A single phenylalanine sits among the helix, strand and loop residues that form the binding site on this target, a bacterial ABM domain-containing protein. The binder is a 91-residue minibinder with two helices joined by a loop. All structures and binding outcomes described here come from computation, and none has been measured.

Target sequence: MECFIFARFHARRGNESAVARALLEVVAPSREEPGCLSIHAFRSTRDPQLFYIHSRWKDEAAFENHAGLPHTVRFVGRVETLIDHPLEVTRAERIG

Starting design: HETREERRQREIRRVRRQLADAHFRLRGSIRAYRRALAAEAEARRHGHHDYRPAEGLGPNGISPEEARRAAERLIGVIRRLERRLRELLAQ

Co-folded model of the target and the binder:
């Protein structure tokens, strides 16, 4: 069953551009993973500190494999220094 | 209109989700570390001239040191979240 991931990132004030760059750097190689069906980064139009990734994966195993890949591990390490709240990750199934 | 107890329970659920995610990511970092060590060992068995640990394994590669630091950061995150959870449960 396809696995849908909604990730939310709250940038520390002044780190907004750095978070945006980190997101762009992780989504490109993630798109090349065989198990990645889609991945996109977003910035809130109302709150410049608020960013998101929405991604779709072939199954949960594909997302788990993604979590151990170099680009993902580097991204998590970088973004943890840039945000002021812990990562919010929601796993979802499609209902419509 | 959310009561204090409802707010506390919501925060407990939030922290537990964050802990589960941090552990998931820690397992990923440990896999990356083991893979990086194996790649480094393989390169050394074949003469070293094509491997540069200080530069990583290319644009998408990660050195053992970088992966280890990522894991260490996640352990710190987990300890902070565990402390927060203990505080919430003690209220």
């Amino acid at each position: 069953m396809e696995c849908f991931i909604f990730a939310r990132f709250h940038a520390r004030r002044g780190n907004e551009s750095a978070v945006a760059r980190a997101l762009l750097e992780v989504v490109a190689p993630s798109r090349e993973e065989p198990g990645c069906l889609s991945i996109h980064a977003f910035r809130s139009t109302r709150d410049p500190q608020l960013f998101y990734i929405h991604s779709r994966w072939k199954d949960e195993a594909a997302f788990e494999n993604h979590a151990g890949l170099p680009h993902t591990v580097r991204f998590v390490g970088r973004v943890e220094t840039l945000i002021d709240h812990p990562l919010e990750v929601t796993r979802a199934e499609r209902i419509g | 209109h959310e009561t204090r107890e409802e707010r506390r329970q919501r925060e407990i659920r939030r922290v537990r989700r964050q802990l589960a995610d941090a552990h998931f990511r820690l397992r990923g970092s440990i896999r990356a570390y083991r893979r990086a060590l194996a790649a480094e060992a393989e390169a050394r068995r074949h003469g070293h001239h094509d491997y540069r640990p200080a530069e990583g394994l290319g644009p998408n590669g990660i050195s053992p040191e970088e992966a280890r630091r990522a894991a260490e950061r996640l352990i710190g995150v987990i300890r902070r979240l565990e402390r927060r959870l203990r505080e919430l449960l003690a209220q």

In the starting design, which is the first running best, binder helix 1 runs from target P86, E88 and V89 across F63, E64 and A67 to V73. The binder loop meets target P70, V73 and R74, while helix 2 reaches target R74 and P86.

## Design 1

With F24L and L81P, the modelled interface deteriorates. Binder F24, in helix 1, lies against target F63, E64 and A67, and the smaller leucine loses A67. Proline, which tends to disrupt helices, gives up the contact of binder L81 with target P86. New salt bridges form to target R91 and E64, but the one to E88 disappears.

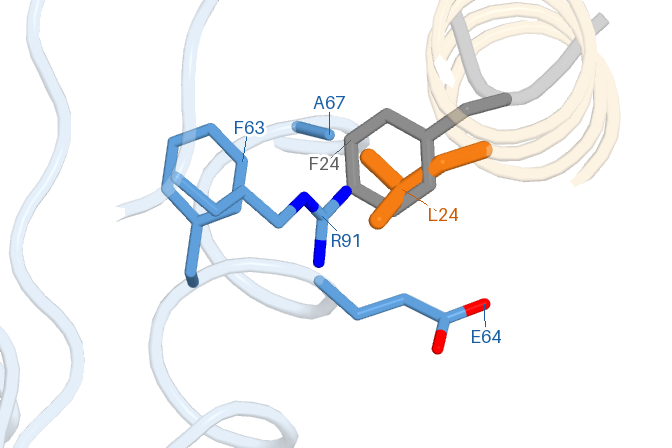
F24L beside target F63, E64, A67 and R91, with the old side chain gray, the new one orange and target residues blue. Here and below, any dashes link polar atoms that lie close in one sampled model; the text follows the consensus of the predictions, so the two can differ.

## Design 2

E66Q, R73I, V77L and L81Y, all in helix 2, make the modelled interface deteriorate sharply. The binder shifts to a different pose, in which its I73 meets target V73 and R74. Neutral Q66 loses the salt bridge to target R74, binder L77 no longer skims target E80, and Y81 leaves target P86.

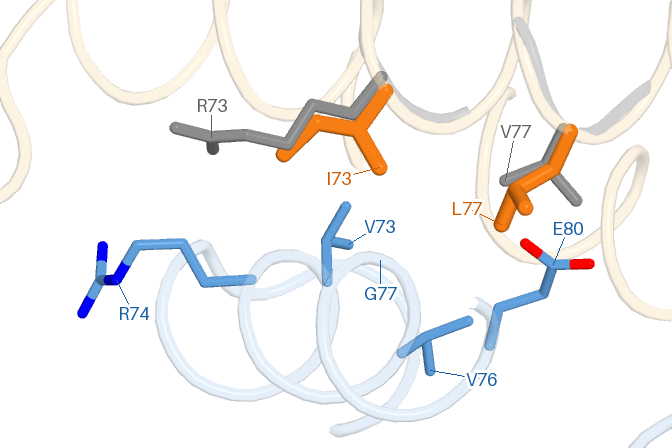
R73I and V77L near target V73, R74, G77 and E80, with the old binder laid onto the new pose.

## Design 3

A38R and P53N improve the modelled interface, and this design becomes the running best. Neither position, in helix 1 and the loop respectively, holds a lasting contact with the target before or after, so the contacts do not explain the gain.

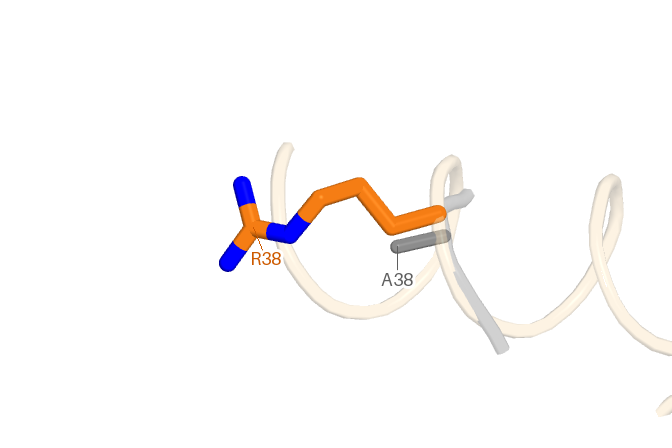
A38R, with no target residue close enough to be drawn.

## Design 4

Under R14Y, F24Y, R31I and E66D, the modelled interface deteriorates severely, and no reliable pose emerges. Binder R14 pairs with target E88 in the running best, and binder R31 hydrogen-bonds to the backbone of target E64. Neither replacement retains that charged group. Tyrosine also adds a hydroxyl near target F63, and aspartate shortens the reach toward target R74.

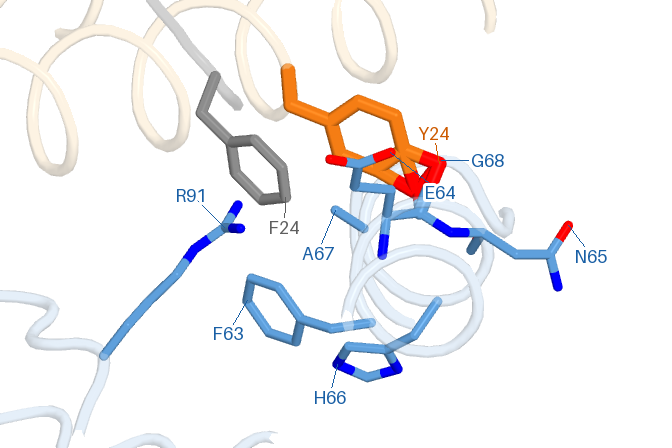
F24Y with target F63, E64, A67 and R91.

## Design 5

Q18H, R31Q, A32R and I62M bring a large deterioration in the modelled interface. The binder cannot be placed with confidence, so its new contacts are unknown. Arginine may crowd the spot where the small binder A32 meets target V73. The other substitutions alter residues that engage target P86, E64 and P70.

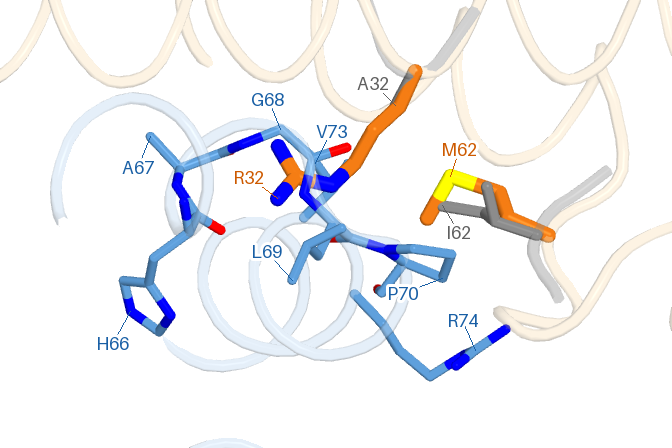
A32R and I62M near target A67, P70, V73 and R74, with the variant laid onto the earlier pose.

## Design 6

The modelled interface deteriorates sharply with N60S and E66D, leaving the pose uncertain. Binder N60, in the loop, only grazes target P70, whereas binder E66 forms a salt bridge with target R74. Aspartate keeps the charge but is one carbon shorter, which suggests that reach matters, although N60S may contribute.

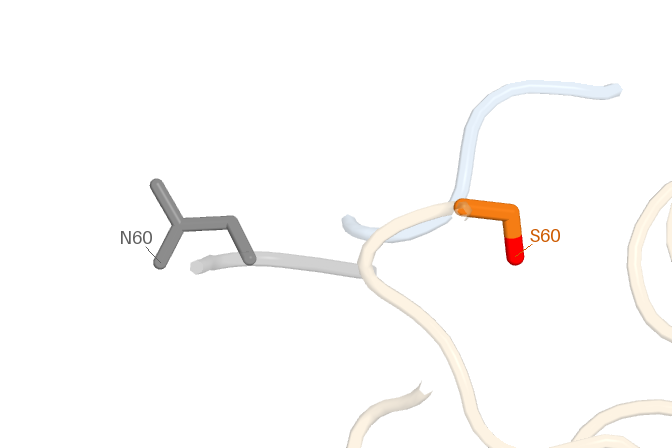
N60S, with the variant laid onto the earlier pose and no target residue near enough to be drawn.

## Design 7

Q18W and A70R also cause the modelled interface to deteriorate greatly, with no dependable pose. Binder Q18 rests against target P86, and binder A70, in helix 2, brushes target V73. Both replacements are much larger and may not fit.

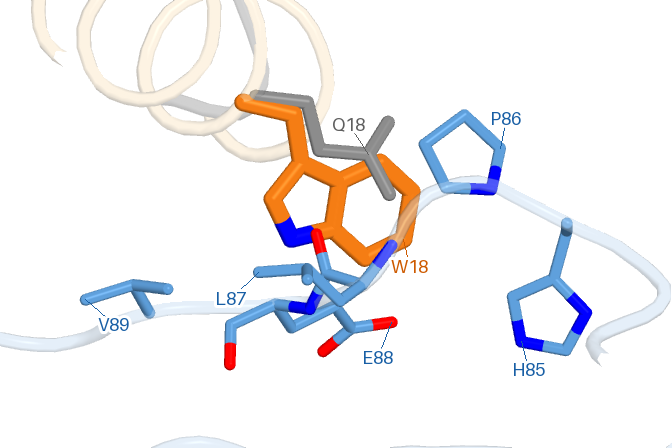
Q18W near target H85, P86, L87 and E88, with the variant laid onto the earlier pose.

## Design 8

With F24Y, R35M, G61D and V77A, the modelled interface deteriorates heavily and the binder's placement is unresolved. Binder R35 and V77 make only glancing contacts, with target L69 and E80, while the backbone of binder G61 hydrogen-bonds to target R74. The tyrosine hydroxyl may be unwelcome near target F63, but its effect is not isolated.

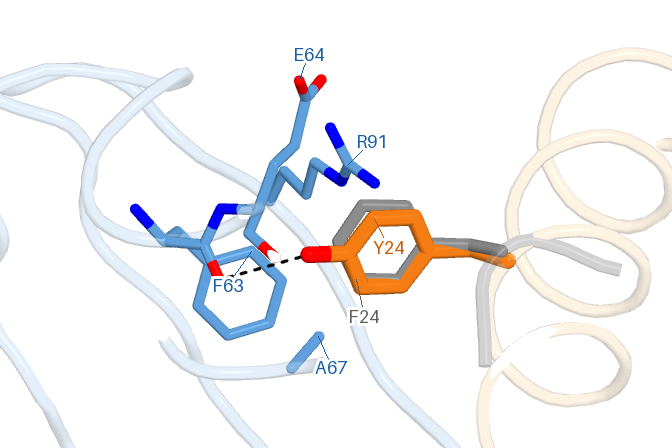
F24Y alongside target F63, E64, A67 and R91.

## Design 9

R25F, G28A, S29A and G61I improve the modelled interface and are carried forward in the new running best. Binder R25 lies against target V76 and L87, whereas F25 covers A67, V76 and V89, a nonpolar patch that plausibly suits a ring better than a charge. Binder A28 firms up a marginal contact with target A67, and A29 only skims target V73.

Binder I61 keeps the backbone hydrogen bond to target R74, while binder D21 and R73 gain bonds to the backbones of target V89 and G77. No one substitution can be given the credit.

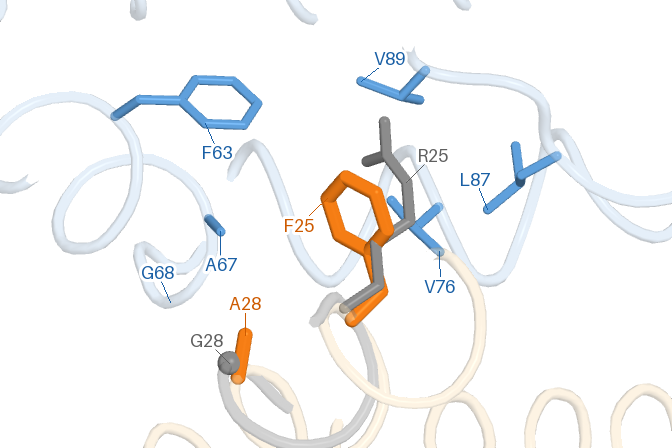
R25F and G28A with target F63, A67, V76, L87 and V89.

## Design 10

A54S and L57N leave the modelled interface essentially unchanged, and the running best stands. Both loop positions lack stable target contacts before and after, which may be why polar residues are tolerated.

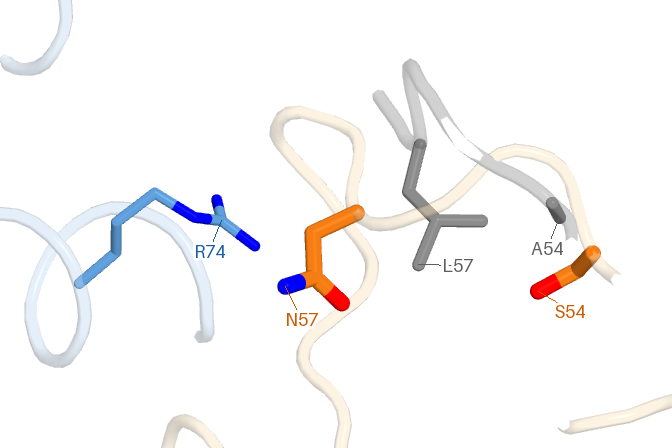
L57N and A54S with target R74.

## Design 11

A large deterioration of the modelled interface follows R14Q, E66I, R73P and R80L. Binder Q14 trades the salt bridge with target E88 for a hydrogen bond, and I66 cannot pair with target R74. Proline, a poor fit within helix 2, keeps contact with target T81 but loses the bond to G77. Binder position 80 stays off the interface, and binder I61 loses its backbone bond to target R74.

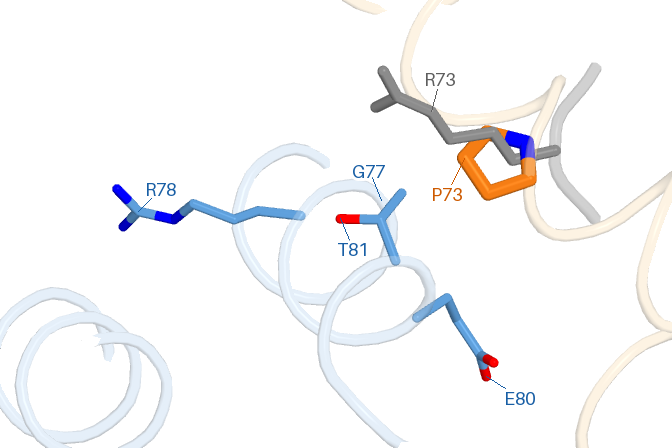
R73P near target G77, R78, E80 and T81.

## Design 12

With P59V and I61V, the modelled interface holds about level, and neither substitution is kept. Binder V59 still meets target P29 but lacks the backbone bond to target H71. Binder V61 retains the bond to target R74, as expected for a contact made through the main chain.

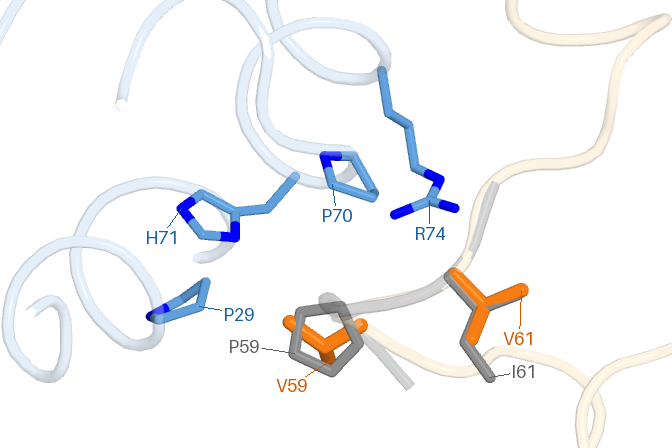
P59V and I61V with target P29, P70, H71 and R74.

## Design 13

F24Y and F25I make the modelled interface deteriorate drastically, and no trustworthy pose remains. The two binder phenylalanines together span target F63, A67, V76 and V89. An added hydroxyl on one and a smaller, branched replacement for the other may spoil that fit. Every design containing F24Y fares badly, though it never appears alone.

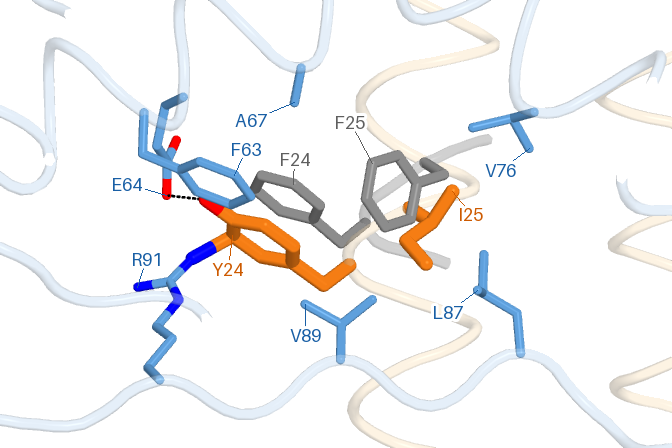
F24Y and F25I with target F63, E64, A67, V76 and V89.

## Design 14

Given D21E, F25E, A32R and L81M, the modelled interface deteriorates steeply, without a credible pose. Glutamate at binder position 25 would bring a charge to the nonpolar patch around target V76, and arginine again replaces the alanine facing target V73. The other substitutions lengthen the residues that meet target V89 and P86.

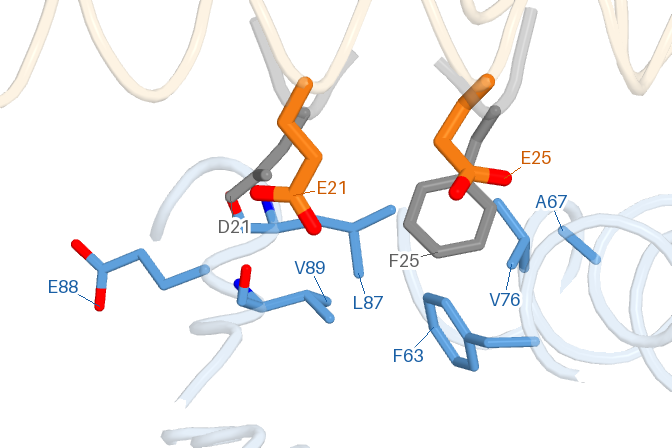
F25E and D21E near target A67, V76, L87 and V89, with the variant laid onto the earlier pose.

## Design 15

The modelled interface deteriorates greatly with F24V, A29P, R35P and L74F, and the pose is undetermined. The prolines probably distort helix 1, and one removes the arginine that bonds to the backbone of target G68. Valine offers less surface to target F63, while phenylalanine adds bulk where binder L74 meets target V76.

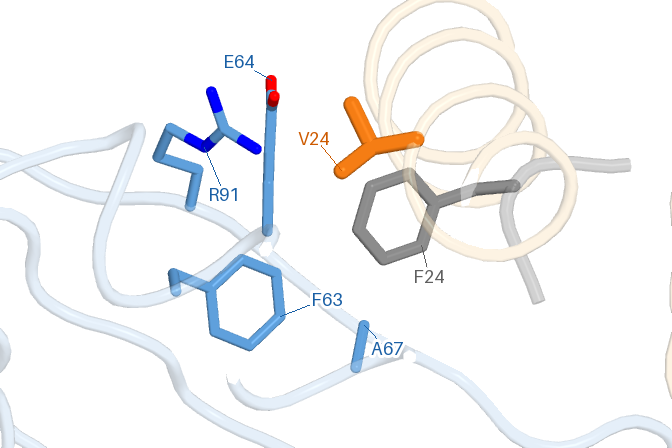
F24V beside target F63, E64, A67 and R91.

## Design 16

D21S, F24A, I62M and L81M produce a severe deterioration of the modelled interface. Binder A24 loses all the packing of the ring, and binder F25 slips off target A67. Binder S21 keeps the bond to target V89 without packing against it, M62 holds target P70 and V73 but loses R74, and M81 still meets target P86. The missing ring is a likely contributor.

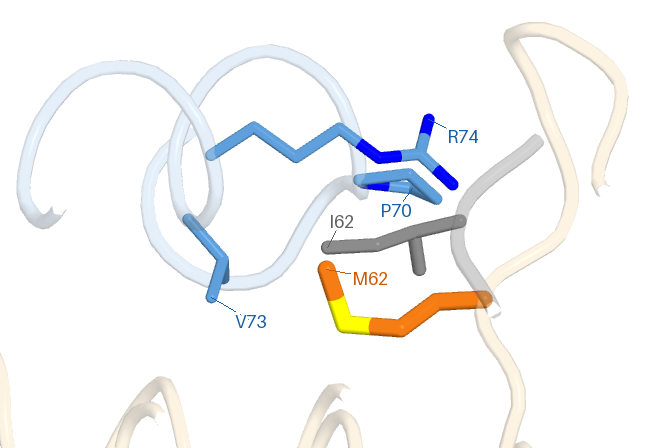
I62M with target P70, V73 and R74.

## Design 17

D21N and V77Q make little difference to the modelled interface and are not adopted. Binder N21 reproduces the aspartate's contacts with target V89, so a charge seems unnecessary there. Binder Q77 stays against target P86 and adds hydrogen bonds to target E80 and the L87 backbone, with no evident net gain.

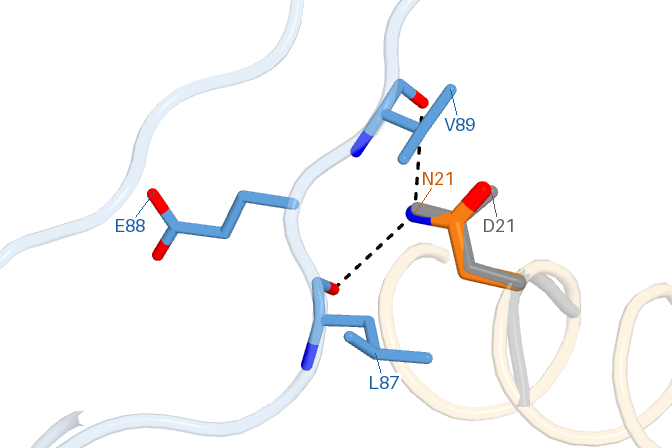
D21N beside target L87, E88 and V89.

## Design 18

After P59Q and N60Q, the modelled interface is much the same, and the running best is retained. Binder Q59 loses the contacts with target P29 and H71 and merely brushes R74, while Q60 still grazes target P70. These loop contacts appear dispensable.

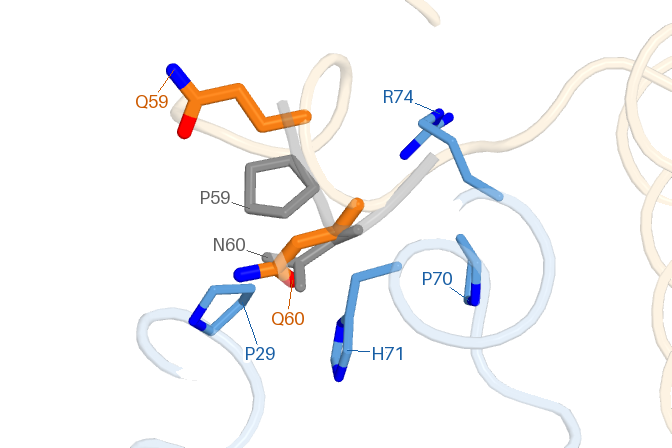
P59Q and N60Q near target P29, P70, H71 and R74.

## The final design

The overall best is design 9, which carries R25F, G28A, S29A, A38R, P53N and G61I. Its modelled interface is confidently predicted and greatly improves on that of the starting design.

Final sequence: HETREERRQREIRRVRRQLADAHFFLRAAIRAYRRALRAEAEARRHGHHDYRNAEGLGPNIISPEEARRAAERLIGVIRRLERRLRELLAQ

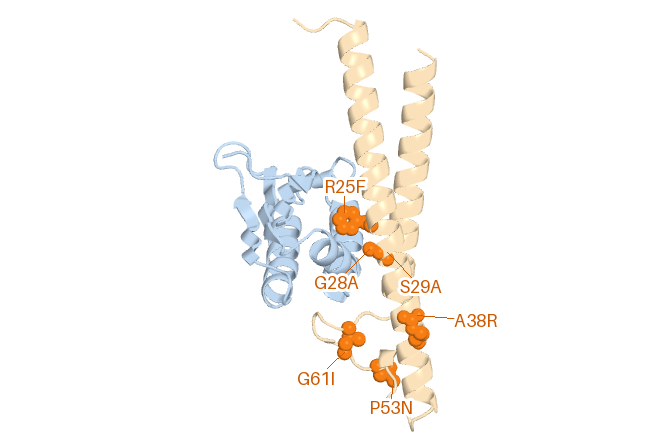
The final complex, with the target pale blue, the binder pale orange and side chains that differ from the start as orange spheres.

## What the target favors

The predictions favor phenylalanines at binder positions 24 and 25, covering target F63, A67, V76 and V89, with small residues at 28 and 32 against target A67 and V73. Binder I62, L74 and L81 extend the nonpolar contact to target P70, V76 and P86. Around this core, the favored designs pair binder R14 with target E88 and binder E66 with target R74. They also bond binder R31, R35 and R73 to the target backbone.

Binder position 21 accepts aspartate or asparagine, 77 accepts valine or glutamine, and loop positions 54, 57 and 59 to 61 tolerate some variation. Because substitutions always come in groups, each preference is an inference. The predictions argue against shrinking F24 or adding a hydroxyl to it, placing glutamate at 25, enlarging residues 18 or 32, shortening or neutralizing E66, and putting proline in either helix.